Student: The target is UPF0301 protein EYO43_02775: MINKTNQINNFVGQLLIASPSLNDPNFHQTVTYICENDESGSFGLIINRPMKTNISEVLNQLNLDTPNEPGNFPVLQGGPVGLERGFVLHKEGEWENTSRINEDISITTSKDILLSMASGNGPSESLLILGYSGWGAGQLEQELKTNSWINAPASQDILFTVPYKNRWEEAINLLGVNVSNISGQIGHA

The starting minibinder is: RRRESIRARLREIDLARLRGEPEPPSPEIDFEDALSFLGSSEELREIEREYLRRRYPEELEAAQ

This is the structural model for those sequences.
């Protein structure tokens, strides 16, 4: 049964999983978290493309020491646009320009969160992301119809715990697809 | 509501970049030096422009 009323009209807080056939190098095998979505478009951040730069290196470029080690995790590339612009996806907590995405996750675009992270007073879970992805009016809906993306519910484990290289497969598994079972059978040569 | 969404502010910047116009001010964190360790700035800007052309085709046509 196809249930159009159960299609998500608001993609906020959902994952966009690149279909296996999506070969655009900007998005191939990416998982994107949708932060904003309305009739005029959508805004999202890729969460599984680590850069070689770590958070501490970025904080040091802003002259912020990291004496209370928040964990030396990589910075993520959030998309092909605005690679100099930073965004922090995080659990609860409020900074100057914090917007709540849903009950669990917020996004902050103000520098004060970086000061908190550097001093060990940042959010318990966070991602520092440079660059972003966007869709114009109706564009995401059309790309979903042509199967460029698969949307899925997000989990805090996929956002903050699952290793980056596994996020694409784990996001697919949230839809009940058992990819690992298929791989084990085929891989026995 | 009382403040424009992140996407709305980014759209203004995106369109200004696509059109070669001065960018409006933005409160987003700006790592201007990030481009220096990501590789050639011109290559990255061309990739960005190609992506923006696909995102905003009507605004590009209207500018002609």

Tutor: However plausible, all structures and binding effects here are computed, not measured.

Student: Are the binder mutations D to Y at position 14 and L to P at position 35 beneficial, detrimental or neutral?

Tutor: Detrimental, by prediction, so the starting design remains our reference. Its D14 hydrogen-bonds to target Y132, and its L35 rests against target L83. The variant has no reliable pose to show which mutation hurts.

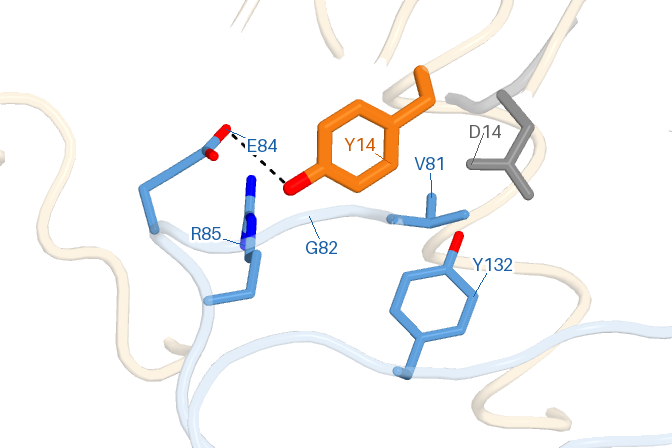
D to Y at position 14, old side chain gray and new orange, with target residues including Y132 in blue. Here and below, any dashes link polar atoms that lie close in one sampled model; the text follows the consensus of the predictions, so the two can differ.

Student: Is binding preserved with I to Y at position 6 and I to S at position 29?

Tutor: No, predicted binding drops sharply. Binder I6 nestles against target F43, I107 and T109, while I29 pairs its backbone with target G86 and T109. Tyrosine may crowd the first site, or serine offer too little nonpolar surface, but the variant's placement is uncertain.

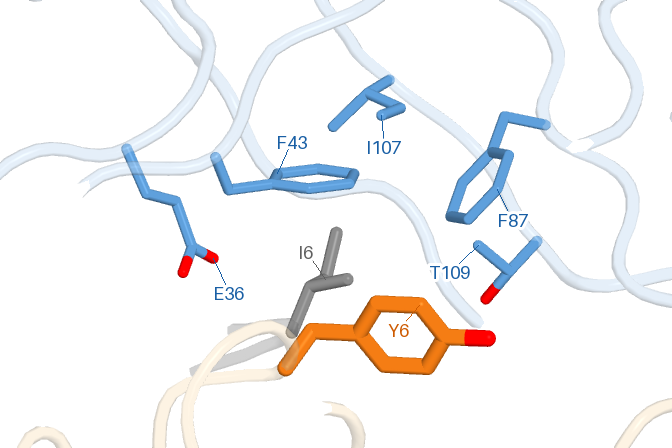
I to Y at position 6, with target F43, I107 and T109.

Student: What happens with F to E at position 37 and R to M at position 55?

Tutor: Predicted binding improves, making this the reference. Binder F37 lies against target T53 and Q61, whereas E37 hydrogen-bonds to T53, perhaps suiting that polar spot better. M55 still touches target G134, without arginine's hydrogen bond. Binder Y51 also trades its bond to target G134 for bonds to D24 and N26. Either mutation could be responsible.

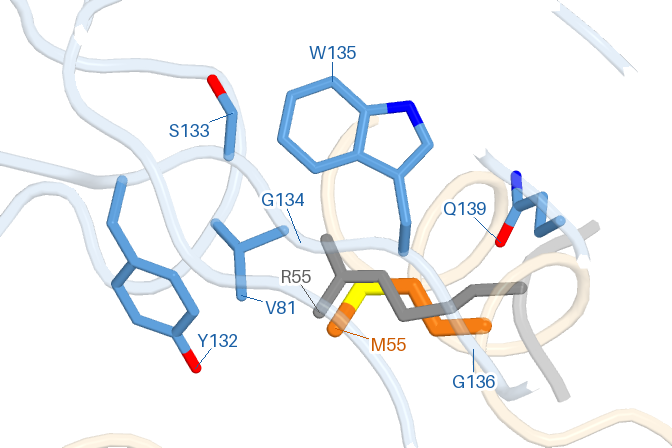
R to M at position 55, with target G134 and W135.

Student: Would I to P at position 6, D to Y at position 14 and D to L at position 33 be an upgrade?

Tutor: No, a large predicted downgrade. Proline has no backbone NH, and P6 loses the hydrogen bond to target E36 and contact with I107. That may outweigh Y14's new bond to target E84 and L33's closer contact with target Q61.

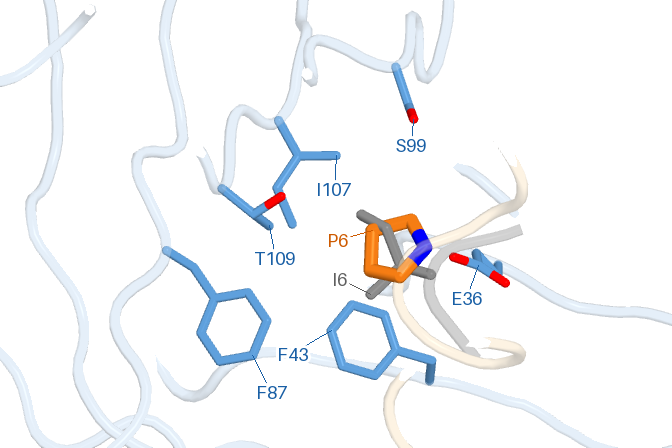
I to P at position 6, with target E36, F43 and I107.

Student: What is the consequence of I to Y at position 29 and L to V at position 38?

Tutor: None to speak of is predicted, so the reference stays. Y29 loses both backbone bonds and touches only target K111, while V38 exchanges target M51 and L83 for L130. New packing by binder L10, F31 and L35 may compensate.

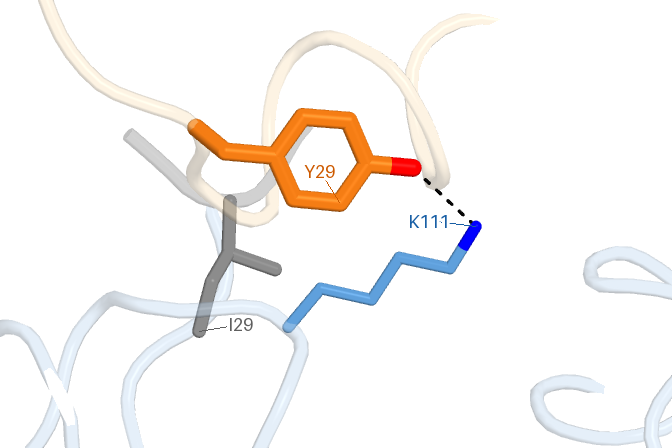
I to Y at position 29 near target K111, with the old binder overlaid on the new pose.

Student: What would you expect from E to L at position 48 and M to H at position 55?

Tutor: I expect much weaker binding. Binder E48 hydrogen-bonds to the backbone of target G82, which leucine's side chain cannot do, and M55 touches target G134. Losing that bond may matter, though no trustworthy pose emerges.

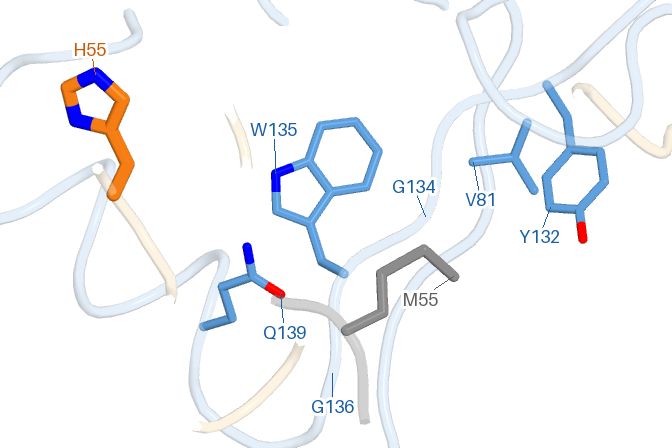
M to H at position 55, overlaid on the reference pose near target G134 and W135.

Student: Which label fits L to F at position 35 and L to K at position 52?

Tutor: Strongly detrimental, by prediction. Binder L35 contacts target L83 and E84, and L52 covers target V81. A bulky ring or a charge may fit poorly there, but the new contacts are unresolved.

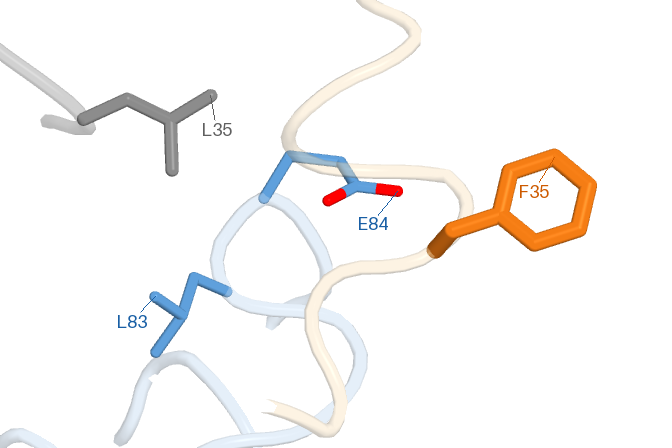
L to F at position 35, overlaid on the reference pose near target L83 and E84.

Student: Does binding hold up with E to M at position 48 and L to M at position 52?

Tutor: No, it is predicted to fall steeply, with no dependable pose. Both original residues touch target V81. Methionine could supply similar packing but cannot replace glutamate's bond to target G82, which again may matter.

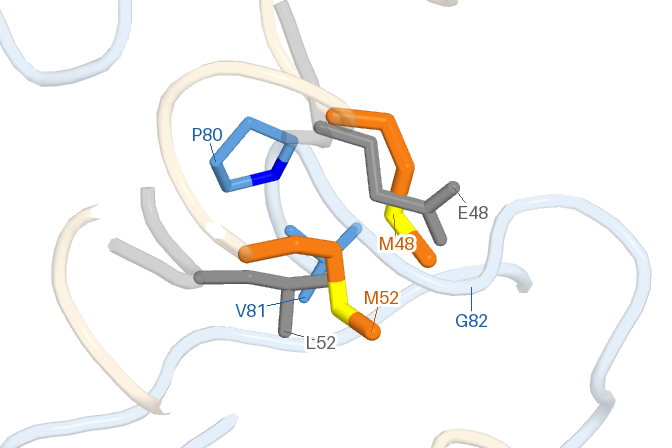
E to M at position 48 and L to M at position 52, with target V81 and G82.

Student: What happens with F to H at position 31, L to V at position 38 and E to Y at position 48?

Tutor: Modelled binding deteriorates greatly. Binder F31 sits among target V58, L62, L114 and L130, a greasy pocket that probably suits histidine poorly. L38's packing and E48's hydrogen bond are also at risk, and no credible pose helps assign blame.

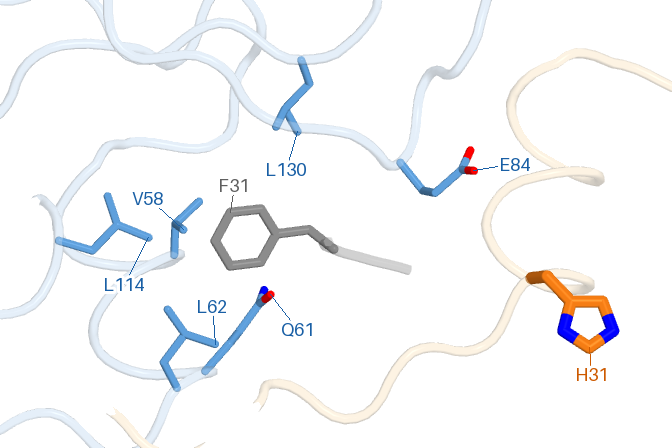
F to H at position 31, overlaid on the reference pose near target V58, L62 and L130.

Student: Suppose we swap I to P at position 6, I to N at position 29 and D to F at position 30. An upgrade?

Tutor: No, a predicted downgrade. P6 again loses the bond to target E36. N29 gives up backbone pairing and packing for a bond to target E96, and F30 replaces a salt bridge to target R85 with packing. The new contacts apparently fail to repay the losses.

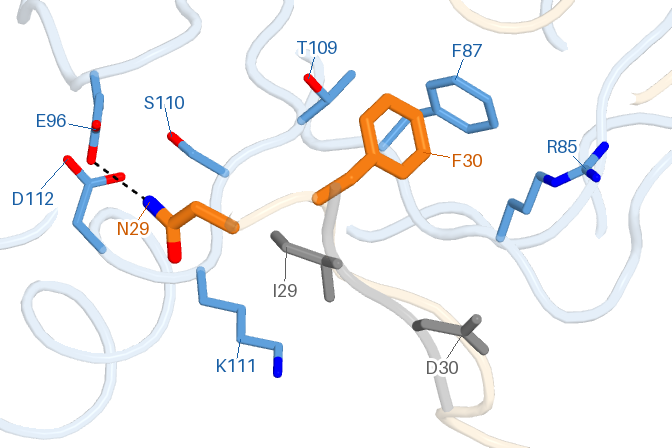
I to N at position 29 and D to F at position 30 near target R85 and E96, with the old binder overlaid on the new pose.

Student: A verdict on L to I at position 10 and Y to V at position 51?

Tutor: Decline, as modelled. I10 keeps target F43 and Y132 but loses F87. V51 touches target P80 and V81 but lacks tyrosine's bonds to target D24 and N26 and its contact with F27. Both replacements may lack the reach.

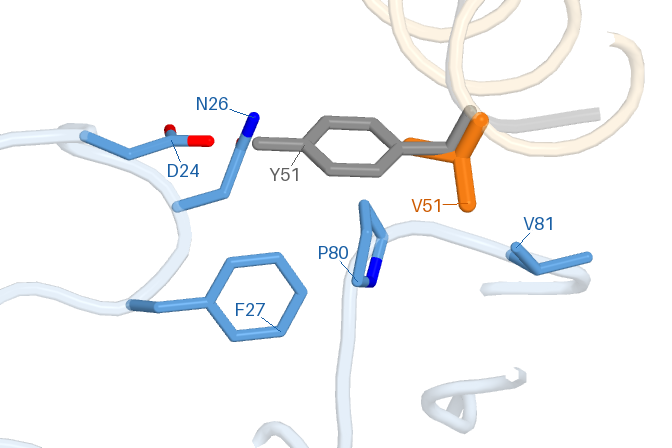
Y to V at position 51, with target D24, N26 and P80.

Student: What should A to I at position 34 and R to E at position 53 do to binding?

Tutor: Strengthen it, the prediction says, and this becomes the reference. Binder A34 has no steady partner, whereas I34 reaches target T53, V58 and Q61, plausibly burying more surface. Position 53 makes no lasting contact either way, though its charge reversal could contribute.

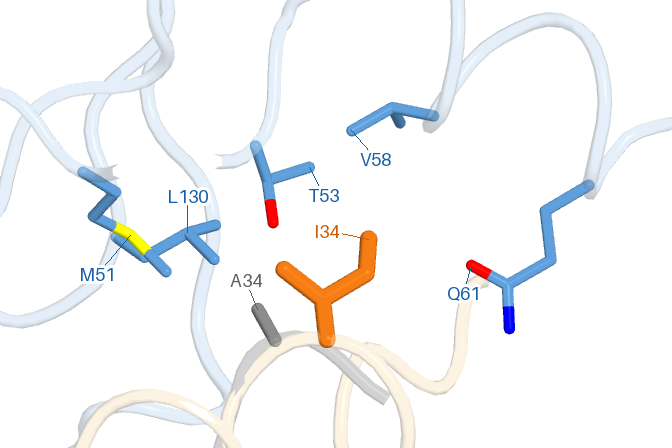
A to I at position 34, with target T53, V58 and Q61.

Student: How would you label D to M at position 14 and P to Y at position 27?

Tutor: Detrimental, as computed. M14 replaces the hydrogen bond to target Y132 with packing against V81 and Y132. Binder P27 leans on target R85, whereas Y27 only grazes target K111. Either loss could matter.

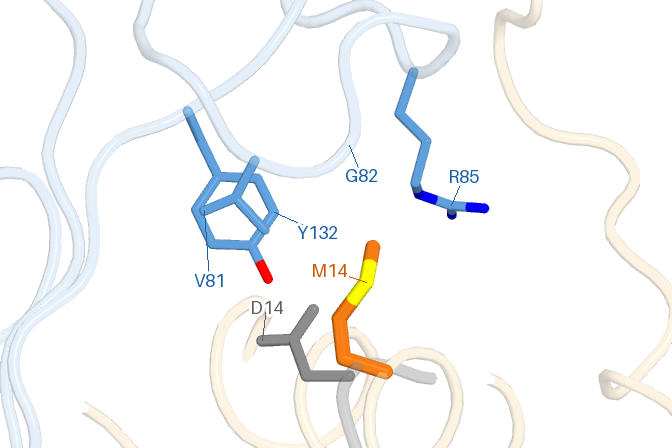
D to M at position 14, with target V81 and Y132.

Student: Is binding preserved with E to L at position 4, L to P at position 35 and P to A at position 57?

Tutor: Preserved and improved in the prediction, so all three carry forward. Position 35 moves from target L83 and E84 to the nonpolar M51 and L130, and binder I29 regains a backbone bond to target G86 missing from the previous reference. Proline may steady the loop, but positions 4 and 57, without steady contacts before or after, could help indirectly.

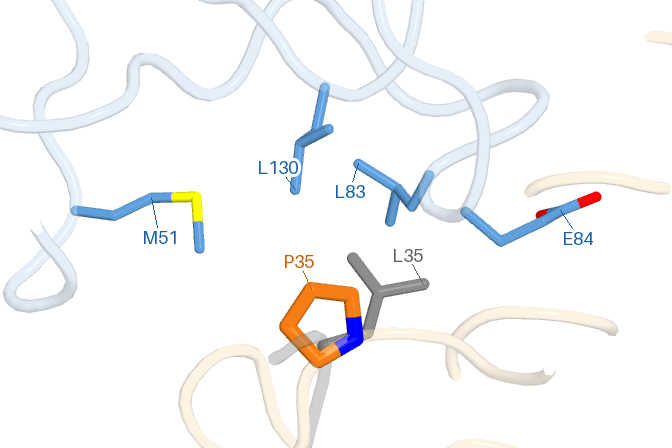
L to P at position 35, with target M51, L83 and L130.

Student: What happens with R to H at position 17 and I to L at position 47?

Tutor: Predicted binding deteriorates. Binder R17 forms a salt bridge with target E84, which the shorter, mostly neutral histidine hardly reaches. That seems likelier to matter than losing I47's faint contact with target N26 and P80.

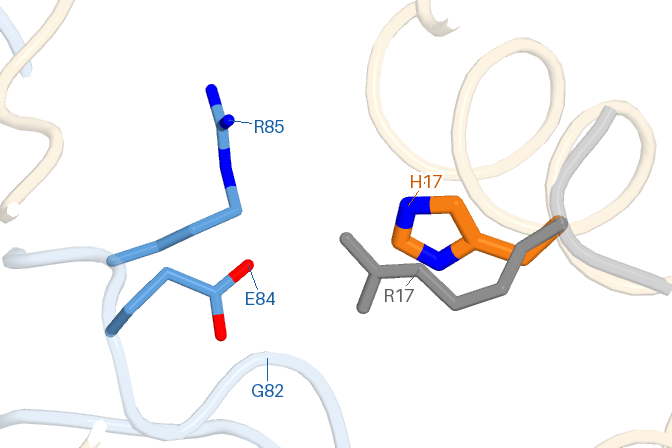
R to H at position 17, with target E84 and R85.

Student: Which design is best overall?

Tutor: The reference carrying L4, I34, P35, E37, E53, M55 and A57, predicted to bind far better than the start: RRRLSIRARLREIDLARLRGEPEPPSPEIDFEDIPSELGSSEELREIEREYLERMYAEELEAAQ

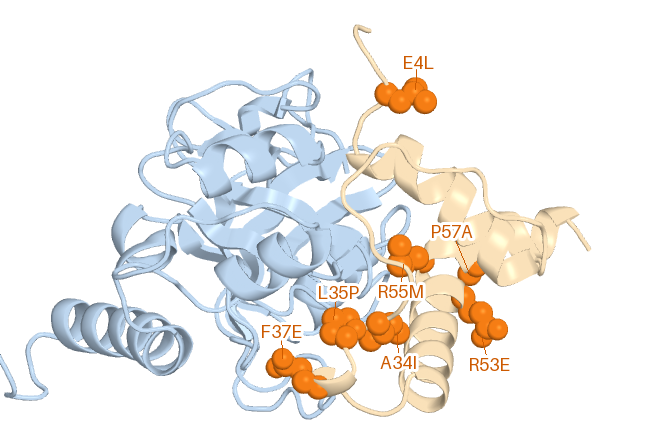
The final complex, target pale blue and binder pale orange, with mutated side chains as orange spheres.

Student: What does this target want from a binder?

Tutor: The predictions favor nonpolar anchors: binder I6 and L10 around target F43, F31 against target V58 and L62, and L52 on target V81. They favor polar partners alongside: D14 for target Y132, R17 for target E84, E48 for target G82's backbone, and Y51 for target D24 and N26. In the binder's loop, they favor I34 and P35 for packing and E37 for bonding to target T53.

They argue against proline at binder position 6, polar replacements at 29 or 31, and trading the hydrogen bonds at 14, 48 or 51 for packing. Since every variant combines mutations, each preference remains an inference.